The site on this bacterial nucleotidyltransferase substrate binding protein like protein posed a problem of mixed chemistry. Hydrophobic side chains on its helices lay among acids, lysines and asparagines, so a binder had to cover a greasy surface while accommodating the polar groups around it.

Target sequence: MLQKIHDKLEKLEKALEKLEFMLSKGIDKDRAYIDSSIQRFEFVFELFWKSLKAFLEYVGKPAIFPRQIFEEAYKGNLIDEEKTWLQMMKDRNQISHSYDESLADDIYNNIKTYLPILKGTFSKLKSLETDLVTNK

Starting antibody Fv: VH: EVQLLESGGGLVQPGGSLRLTCATSGFTFSSYSMSWVRQAPGKGLEWVSSYKGRNDETYYADSVKGRFTISRDNSKSTLSLHMNSLRAEDSALYFCAKLEKPPSGPYVIDSWGQGTLVTVSS VL: DIQMTQSPSTLSASVGDRVTITCRASQSILVFLAWYQQKPGKAPKLLIYTASKLQSGVPSRFSGSGSGTEFTLTISSLQPDDFATYYCQHSFMTPDTFGQGTKVEIK

Modelled complex:
């Protein structure tokens, strides 16, 4: 059970590093950096809710759908805010339904504001995993 | 040094109202979440209400929900508990509590006031 | 709601004894448990947070352990200053309930 959490957090760390790297390259004229950043955000977002799902399963509170997972994770103090995560979900869904360069630019700017929250939440979940291992 | 000083307790009849105030110093008040915890004479600790500053969310024990309101004034660095429709079972020493957030976890009470006594006589 | 049950409710011990207090949660709270000490007429004082982490200024004879539903507070060698009532509290989800307390008395 803790190994499942560990494996997911390892993947999440790598995905976050790649997202941060792409965001650090800034804006490019041919849109390659913007499009890559959006794609890496989609990966990071998916890995995050799946990681939260693994923690919820560990406590015996399984949830299936991403919205439910964020609600239960907030109630159980796995994440510190719910509204921002639901906005991330909305942005992710908008990209999947239609692509528009103006929408993509707006989402790219939002991702820059999400990055500190993503990194802070990852650090919290990693610390929690460490504490769970230490207290076994 | 963190200081929490509760006031506003006293004797009140059932159905009455009181406003408790917690004056704080020694930390950046707006940066921390706060709680009220009560202890009936000779009894254990009971969580009453929390104010979580980041999201400005308020939380209440079922026993006080709808009757008590927690609020804060960042300009005065004060936490308040407005208590309405008081009952005999609300009689207790009311503590103001400062919350800290460990890296991995949820809030913990790292500082307590000395309490203010509320007596609801019937 | 998550109930927190402490055992024992009261224990008698002598200076130098190893004392263990147990806190049981009605469902998993991960490691989101704190221990408090309260002396008569005083406000509680934080001892342990996150199940096992010692608060600054608390003597190293205090330790905590556990995760999930079972937690312990241990005093390795009881001192005169340690005769008090001890409370656990979870903060996994609202309401953040306390255990009923364990009074440690001099034998």
């Amino acid at each position: 059970m803790l190994q499942k959490i560990h494996d997911k957090l390892e993947k999440l760390e790598k995905a976050l590093e790649k997202l941060e790297f792409m965001l650090s390259k800034g804006i490019d004229k041919d849109r390659a950096y913007i499009d890559s950043s959006i794609q890496r955000f989609e990966f990071v977002f998916e890995l995050f809710w799946k990681s939260l799902k693994a923690f919820l399963e560990y406590v015996g509170k399984p949830a299936i759908f991403p919205r439910q997972i964020f609600e239960e994770a907030y109630k159980g103090n796995l994440i510190d805010e719910e509204k921002t995560w639901l906005q991330m979900m909305k942005d992710r869904n908008q990209i999947s339904h239609s692509y528009d360069e103006s929408l993509a630019d707006d989402i790219y700017n939002n991702i820059k504001t999400y990055l500190p929250i993503l990194k802070g939440t990852f650090s919290k979940l990693k610390s929690l995993e460490t504490d769970l291992v230490t207290n076994k | 040094e963190v200081q929490l000083l509760e006031s506003g307790g006293g004797l009140v009849q059932p159905g009455g109202s009181l406003r408790l105030t917690c004056a704080t110093s020694g930390f950046t008040f707006s940066s921390y979440s706060m709680s009220w915890v009560r202890q009936a004479p000779g009894k254990g600790l009971e969580w009453v209400s929390s104010y979580k500053g980041r999201n400005d969310e308020t939380y209440y024990a079922d026993s006080v929900k709808g009757r008590f309101t927690i609020s804060r004034d960042n300009s005065k660095s004060t936490l308040s508990l407005h208590m309405n429709s008081l009952r005999a079972e609300d009689s207790a020493l009311y503590f103001c509590a400062k919350l800290e957030k460990p890296p991995s976890g949820p809030y913990v009470i790292d500082s307590w006031g000395q309490g203010t006594l509320v007596t609801v006589s019937s | 709601d998550i109930q927190m049950t402490q055992s024992p409710s009261t224990l008698s011990a002598s200076v130098g004894d190893r004392v263990t207090i147990t806190c049981r949660a009605s469902q998993s709270i991960l490691v989101f448990l704190a221990w408090y000490q309260q002396k008569p007429g005083k406000a509680p004082k934080l001892l342990i947070y996150t199940a096992s982490k010692l608060q600054s200024g608390v003597p190293s004879r205090f330790s905590g352990s556990g995760s999930g539903t079972e937690f312990t507070l241990t005093i390795s060698s009881l001192q005169p200053d340690d005769f008090a009532t001890y409370y656990c509290q979870h903060s996994f989800m609202t309401p953040d309930t306390f255990g009923q307390g364990t009074k440690v008395e001099i034998k």

Binder residues are marked HC (heavy chain) or LC (light chain) and numbered sequentially along each chain; unmarked residues belong to the target. All structures and binding effects were computed, not measured, and may be mistaken. Each variant was built on the best design so far, the parent.

The first variant had arginine in place of HC Lys101, which formed a salt bridge with Asp80 near Lys124, and serine in place of HC Val108, which had no stable contact. Per the model, the pair probably lowered affinity sharply. No reliable bound arrangement emerged to explain why.

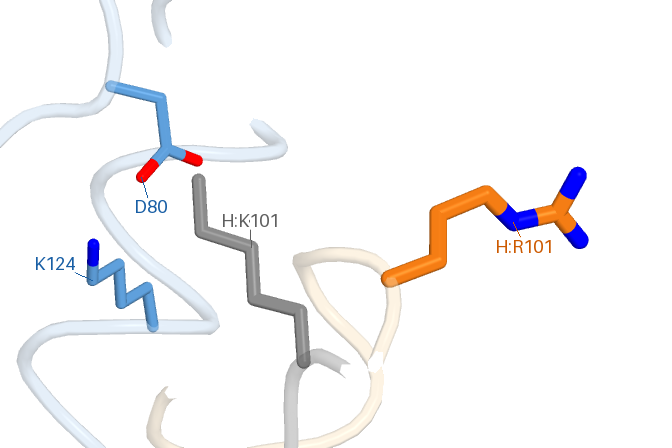
Arginine in place of HC Lys101, overlaid on the parent's pose near Asp80 and Lys124, with the old side chain gray, the new orange and target residues blue. The close-ups each come from a single predicted structure, whose polar contacts are dashed; the discussion ignores those that don't recur across predictions.

Next came isoleucine in place of HC Arg54, aspartate in place of HC Glu57 and serine in place of HC Pro106. The arginine had no regular partner, the glutamate hydrogen-bonded to Tyr74, and the proline rested against Asn77. Predicted affinity improved, and this variant became the parent. HC Ile54 lay against Glu81, HC Asp57 kept the Tyr74 bond, and HC Ser106 only grazed Asn77. Added packing or a more pliable CDR-H3 may have helped.

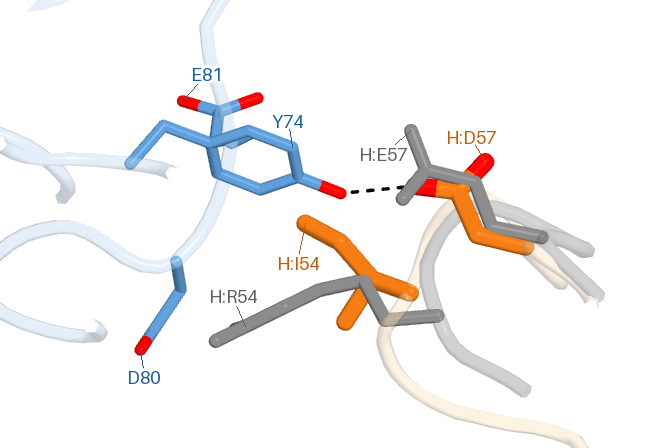
Aspartate in place of HC Glu57 and isoleucine in place of HC Arg54, with Tyr74, Asp80 and Glu81.

Asparagine in place of LC Lys53, the salt-bridge partner of Asp131, was paired with lysine in place of LC Met93, which lay against Lys75. The resulting binder was predicted to grip far less firmly than the parent. It could not be placed with confidence, but removing a salt bridge and setting a positive charge beside Lys75 were both plausible costs.

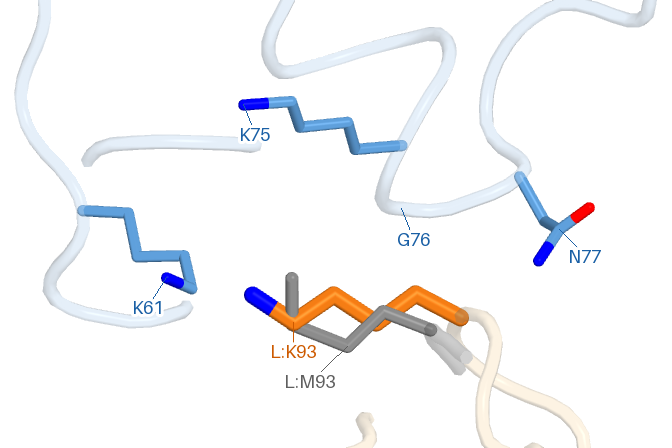
Lysine in place of LC Met93, overlaid on the parent's pose near Lys61 and Lys75.

Another variant carried threonine in place of HC Ser104, isoleucine in place of HC Tyr107 and valine in place of LC Ser91. The old residues, respectively, hydrogen-bonded to Asp131, brushed Asn77 and held Asn77 through the backbone. It showed much poorer predicted binding. HC Thr104 lost Asp131 and LC Phe32 slipped off Asn77, which may have outweighed new hydrogen bonds from CDR-H2 to Tyr74 and Asn77.

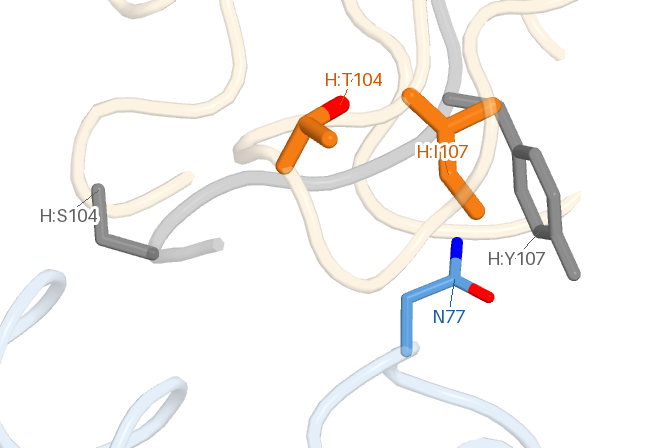
Threonine in place of HC Ser104 and isoleucine in place of HC Tyr107 near Asn77, with the parent overlaid on the new pose.

Arginine in place of HC Lys101, the partner of Asp80, was then combined with serine in place of HC Pro102, which had no lasting contact. Modelled target engagement improved, and both mutations were carried forward. HC Arg101 kept the salt bridge and added a hydrogen bond to Asn77, while HC Ser102 stayed clear. The broad guanidinium group can serve both partners, though arginine's earlier failure suggested that the surrounding loop mattered.

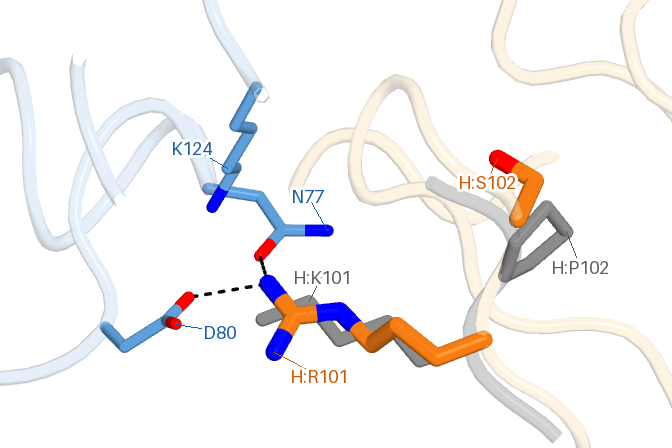
Arginine in place of HC Lys101 and serine in place of HC Pro102, with Asn77, Asp80 and Lys124.

Glycine in place of HC Asn55, which skimmed Glu81, came with threonine in place of LC Ser28, which touched Val59, and glutamate in place of LC Leu30, which nestled among Tyr58, Val59, Leu128 and Leu132. Per the model, affinity probably fell steeply. The binder adopted a different pose, with LC Glu30 against Met22 and Ser36 and salt-bridged to Arg40. The hydrophobic patch likely could not accommodate a carboxylate.

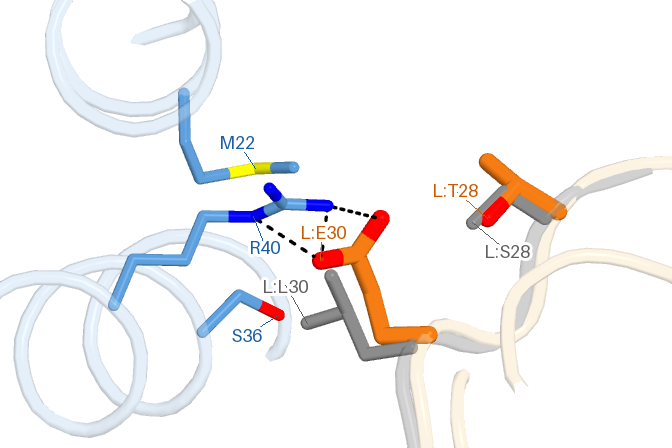
Glutamate in place of LC Leu30 and threonine in place of LC Ser28, with Met22, Ser36 and Arg40, and the parent overlaid on the new pose.

The next variant had tyrosine in place of HC Arg101, which held Asn77 and Asp80, threonine in place of HC Tyr107, which grazed Asn77, and tryptophan in place of LC Met93, which touched Lys75. Its computed affinity declined. LC Trp93 spread across Lys61, Glu72, Lys75 and Gly76, but both new HC residues disengaged. The wider packing apparently did not repay the lost polar bonds.

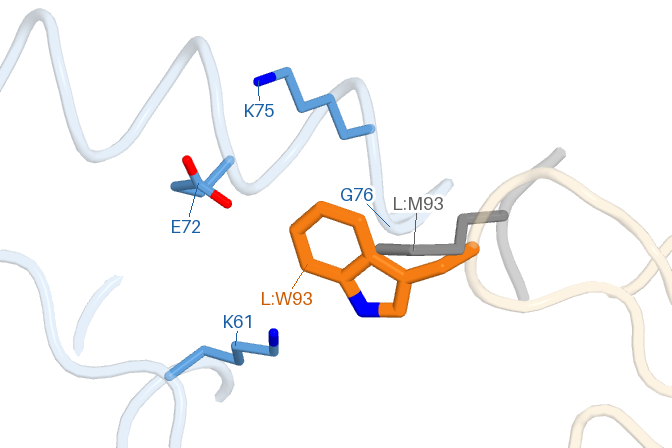
Tryptophan in place of LC Met93, with Lys61, Glu72, Lys75 and Gly76.

Glutamate in place of HC Arg101 and arginine in place of LC Leu30 changed the residues facing Asp80 and the hydrophobic patch, respectively. This yielded a binder expected to hold far less firmly. No dependable pose was found; an acid facing Asp80 and a charge among nonpolar side chains were both likely liabilities.

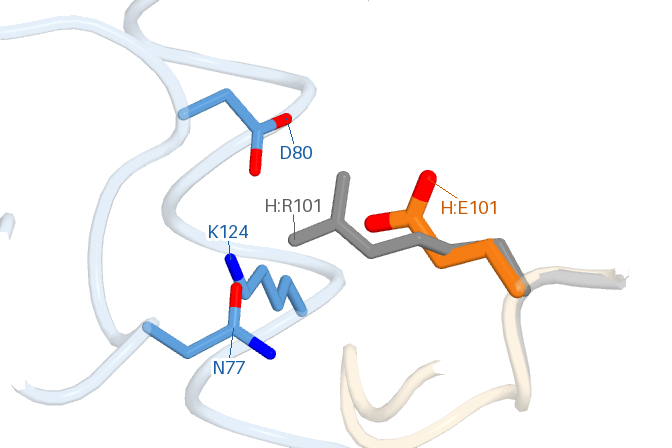
Glutamate in place of HC Arg101, overlaid on the parent's pose near Asn77, Asp80 and Lys124.

Serine in place of HC Asn55, at the edge of Glu81, accompanied glycine in place of HC Ser104, which met Ser127, Leu128 and Asp131, and isoleucine in place of LC Phe92, which covered Gly76. The variant showed much poorer modelled binding. Its placement was uncertain, so loss of the serine hydroxyl or the flat aromatic ring remained only a possible cause.

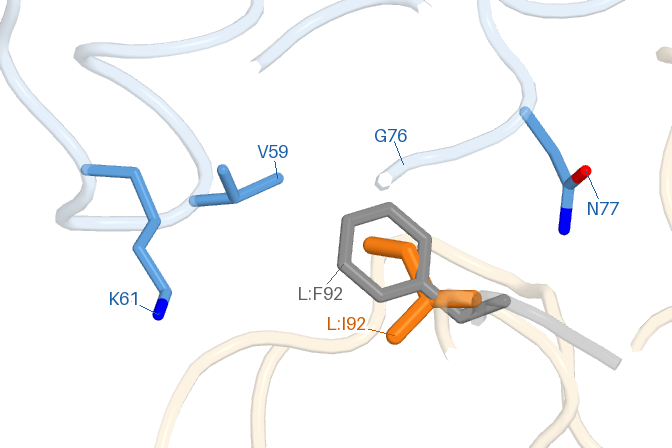
Isoleucine in place of LC Phe92, with Val59, Lys61, Gly76 and Asn77.

Then came glycine in place of HC Arg101, the link to Asn77 and Asp80, arginine in place of LC Ser28, beside Val59, and glycine in place of LC Ser91, whose backbone bonded to Asn77. Predicted engagement was greatly reduced. LC Arg28 reached the Tyr58 backbone and LC Gly91 kept its bond, but HC Gly101 had no steady partner, and packing at Ser127, Asp131 and Asn135 thinned. Gains around Tyr74 and Asn77 seemingly could not compensate.

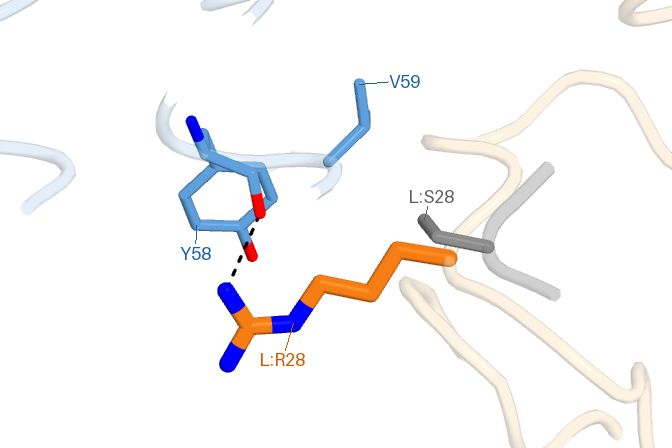
Arginine in place of LC Ser28, with Tyr58 and Val59.

Proline went in place of both HC Ser102, which had no stable contact, and HC Ser106, which brushed Asn77. Per the model, this probably lowered affinity greatly. HC Pro106 actually sat more closely against Asn77, so contacts did not explain the loss. The first variant had also combined HC Arg101 with these prolines, hinting that the arginine needed a less constrained loop.

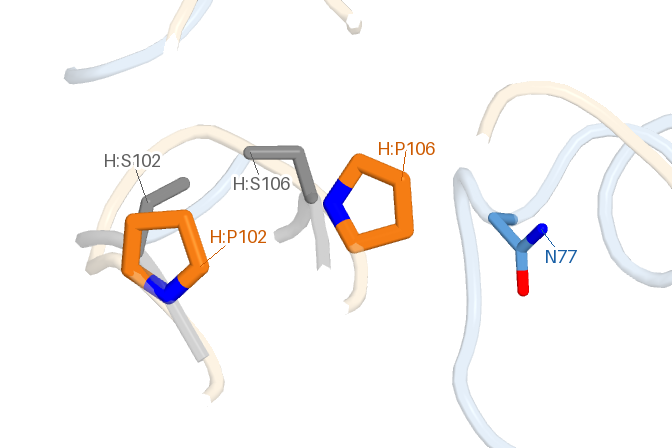
Prolines in place of HC Ser102 and HC Ser106, with Asn77.

Glycine in place of HC Ser104, which hydrogen-bonded to Asp131, was tried with histidine in place of LC Thr50, which leaned on the same aspartate. Predicted affinity declined sharply. Both new residues made only glancing contact, and LC Leu30 lost Leu128. The surface around Asp131 seemed to prefer the original small hydroxyl side chains, though neither mutation was tested alone.

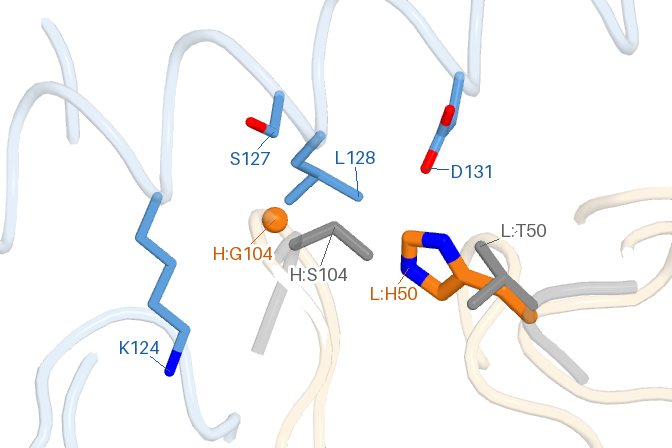
Glycine in place of HC Ser104 and histidine in place of LC Thr50, with Ser127, Leu128 and Asp131.

Arginine in place of HC Lys52, which had no consistent partner, joined glutamate in place of HC Asp57, which bonded to Tyr74. The binder was predicted to grip about as firmly as the parent, which was retained. HC Arg52 gained a hydrogen bond to Asn77 while HC Glu57 merely brushed Tyr74, perhaps an even trade.

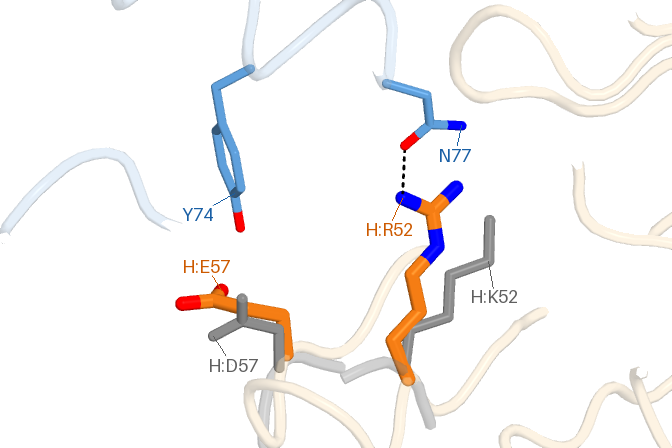
Glutamate in place of HC Asp57 and arginine in place of HC Lys52, with Tyr74 and Asn77.

Tyrosine in place of LC Phe32, which rested on Leu128, came with threonine in place of LC Ser91, a backbone partner of Asn77. The variant showed poorer computed binding. Both contacts survived, and LC Tyr32 added a hydrogen bond to the Asn77 backbone. The contacts left the decline unexplained, though burying a hydroxyl or fitting a branched side chain may have carried a cost.

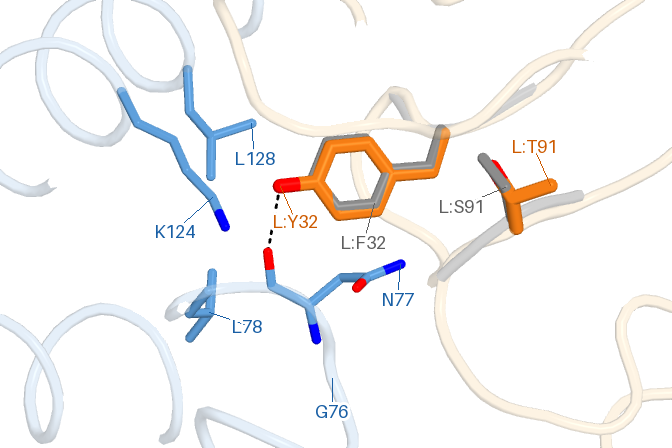
Tyrosine in place of LC Phe32 and threonine in place of LC Ser91, with Asn77, Leu78 and Leu128.

Glutamine in place of HC Arg101, which engaged Asn77 and Asp80, was combined with asparagine in place of LC Phe32, the ring against Leu128. Modelled engagement fell far below the parent's. HC Gln101 offered Asp80 only a neutral hydrogen bond, and LC Asn32 lost touch with the target. The missing charge, the missing ring or both probably outweighed extra packing elsewhere.

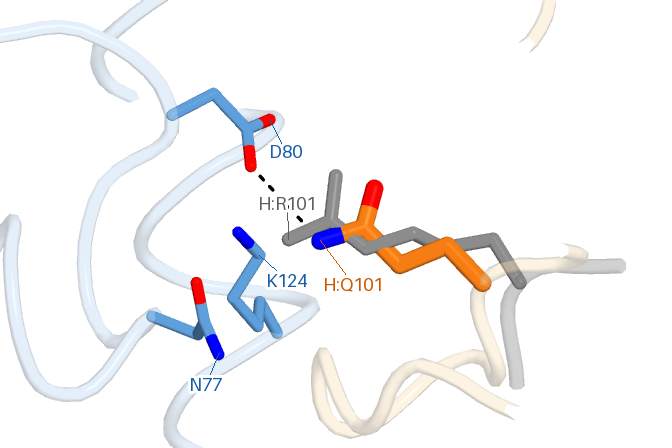
Glutamine in place of HC Arg101, with Asn77, Asp80 and Lys124.

A further variant had threonine in place of LC Ser28, next to Val59, valine in place of LC Leu30, on the hydrophobic patch, and proline in place of LC Ala51, which skimmed Asn135. Per the model, affinity probably dropped steeply. LC Val30 kept Val59 and Leu132 but missed Tyr58 and Leu128, suggesting that valine was too short. LC Thr28 also loosened from Val59, and LC Pro51 met Asn135 as LC Val31 left it.

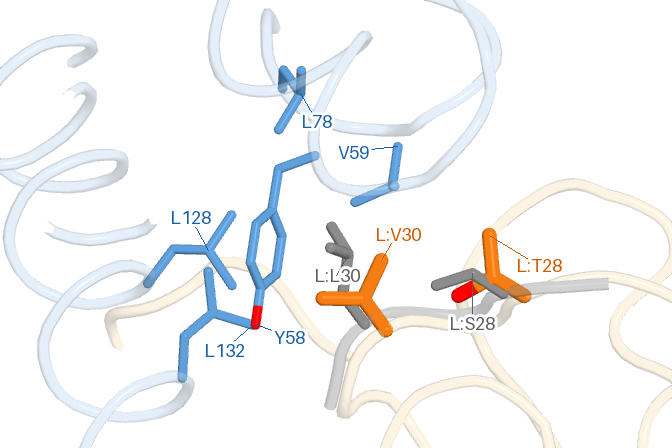
Valine in place of LC Leu30 and threonine in place of LC Ser28, with Tyr58, Val59, Leu128 and Leu132.

Serine went in place of both HC Glu100 and HC Val108, neither of which steadily touched the target. Predicted affinity improved, and both mutations were kept. The serines made no stable contact either, so any benefit was presumably indirect, perhaps through the shape of CDR-H3 or less negative charge near the target's acids.

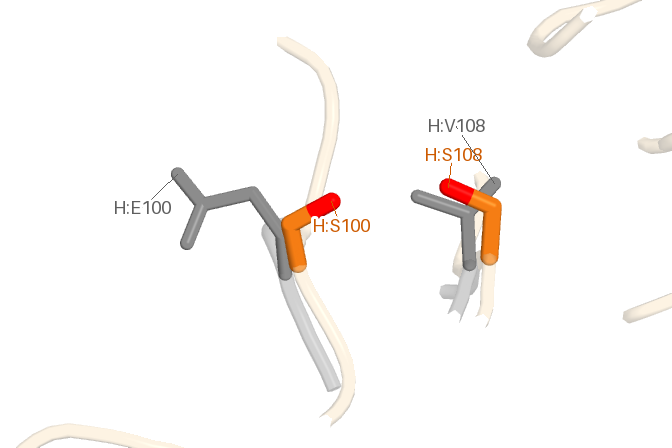
Serines in place of HC Glu100 and HC Val108, with no target residue near enough to draw.

That variant was the best overall, with a confidently modelled interface and far better predicted binding than the start. It carried HC Ile54, HC Asp57, HC Ser100, HC Arg101, HC Ser102, HC Ser106 and HC Ser108, with the LC unchanged.

Final design: VH: EVQLLESGGGLVQPGGSLRLTCATSGFTFSSYSMSWVRQAPGKGLEWVSSYKGINDDTYYADSVKGRFTISRDNSKSTLSLHMNSLRAEDSALYFCAKLSRSPSGSYSIDSWGQGTLVTVSS VL: DIQMTQSPSTLSASVGDRVTITCRASQSILVFLAWYQQKPGKAPKLLIYTASKLQSGVPSRFSGSGSGTEFTLTISSLQPDDFATYYCQHSFMTPDTFGQGTKVEIK

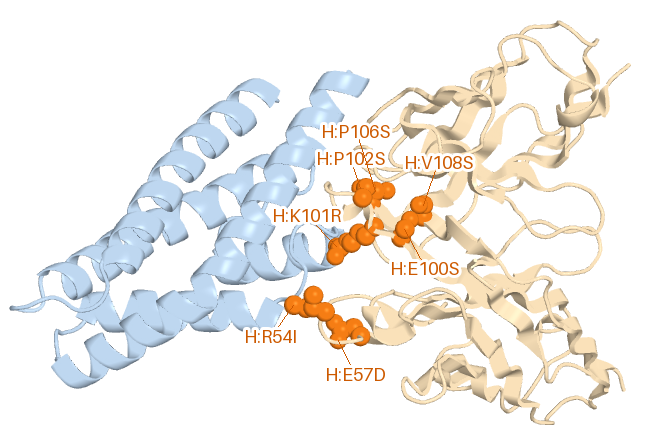
The final complex, with the target pale blue, the binder pale orange and side chains that differ from the start as orange spheres.

The predictions favored a hydrophobic LC core: leucine at LC 30 spanning Tyr58, Val59, Leu128 and Leu132, with phenylalanines at LC 32 against Leu128 and LC 92 against Gly76. Around it they favored matched polar partners: arginine at HC 101 for Asp80 and Asn77, serine at HC 104 and lysine at LC 53 for Asp131, a hydrogen-bond acceptor at HC 57 for Tyr74, and backbone bonds from CDR-L3 to Asn77. Because mutations always came in groups, these individual preferences remained inferences. The predictions argued against a charged or shorter residue at LC 30, a neutral or acidic one at HC 101, disturbing the partners of Asp131, and combining HC Arg101 with prolines at both HC 102 and HC 106.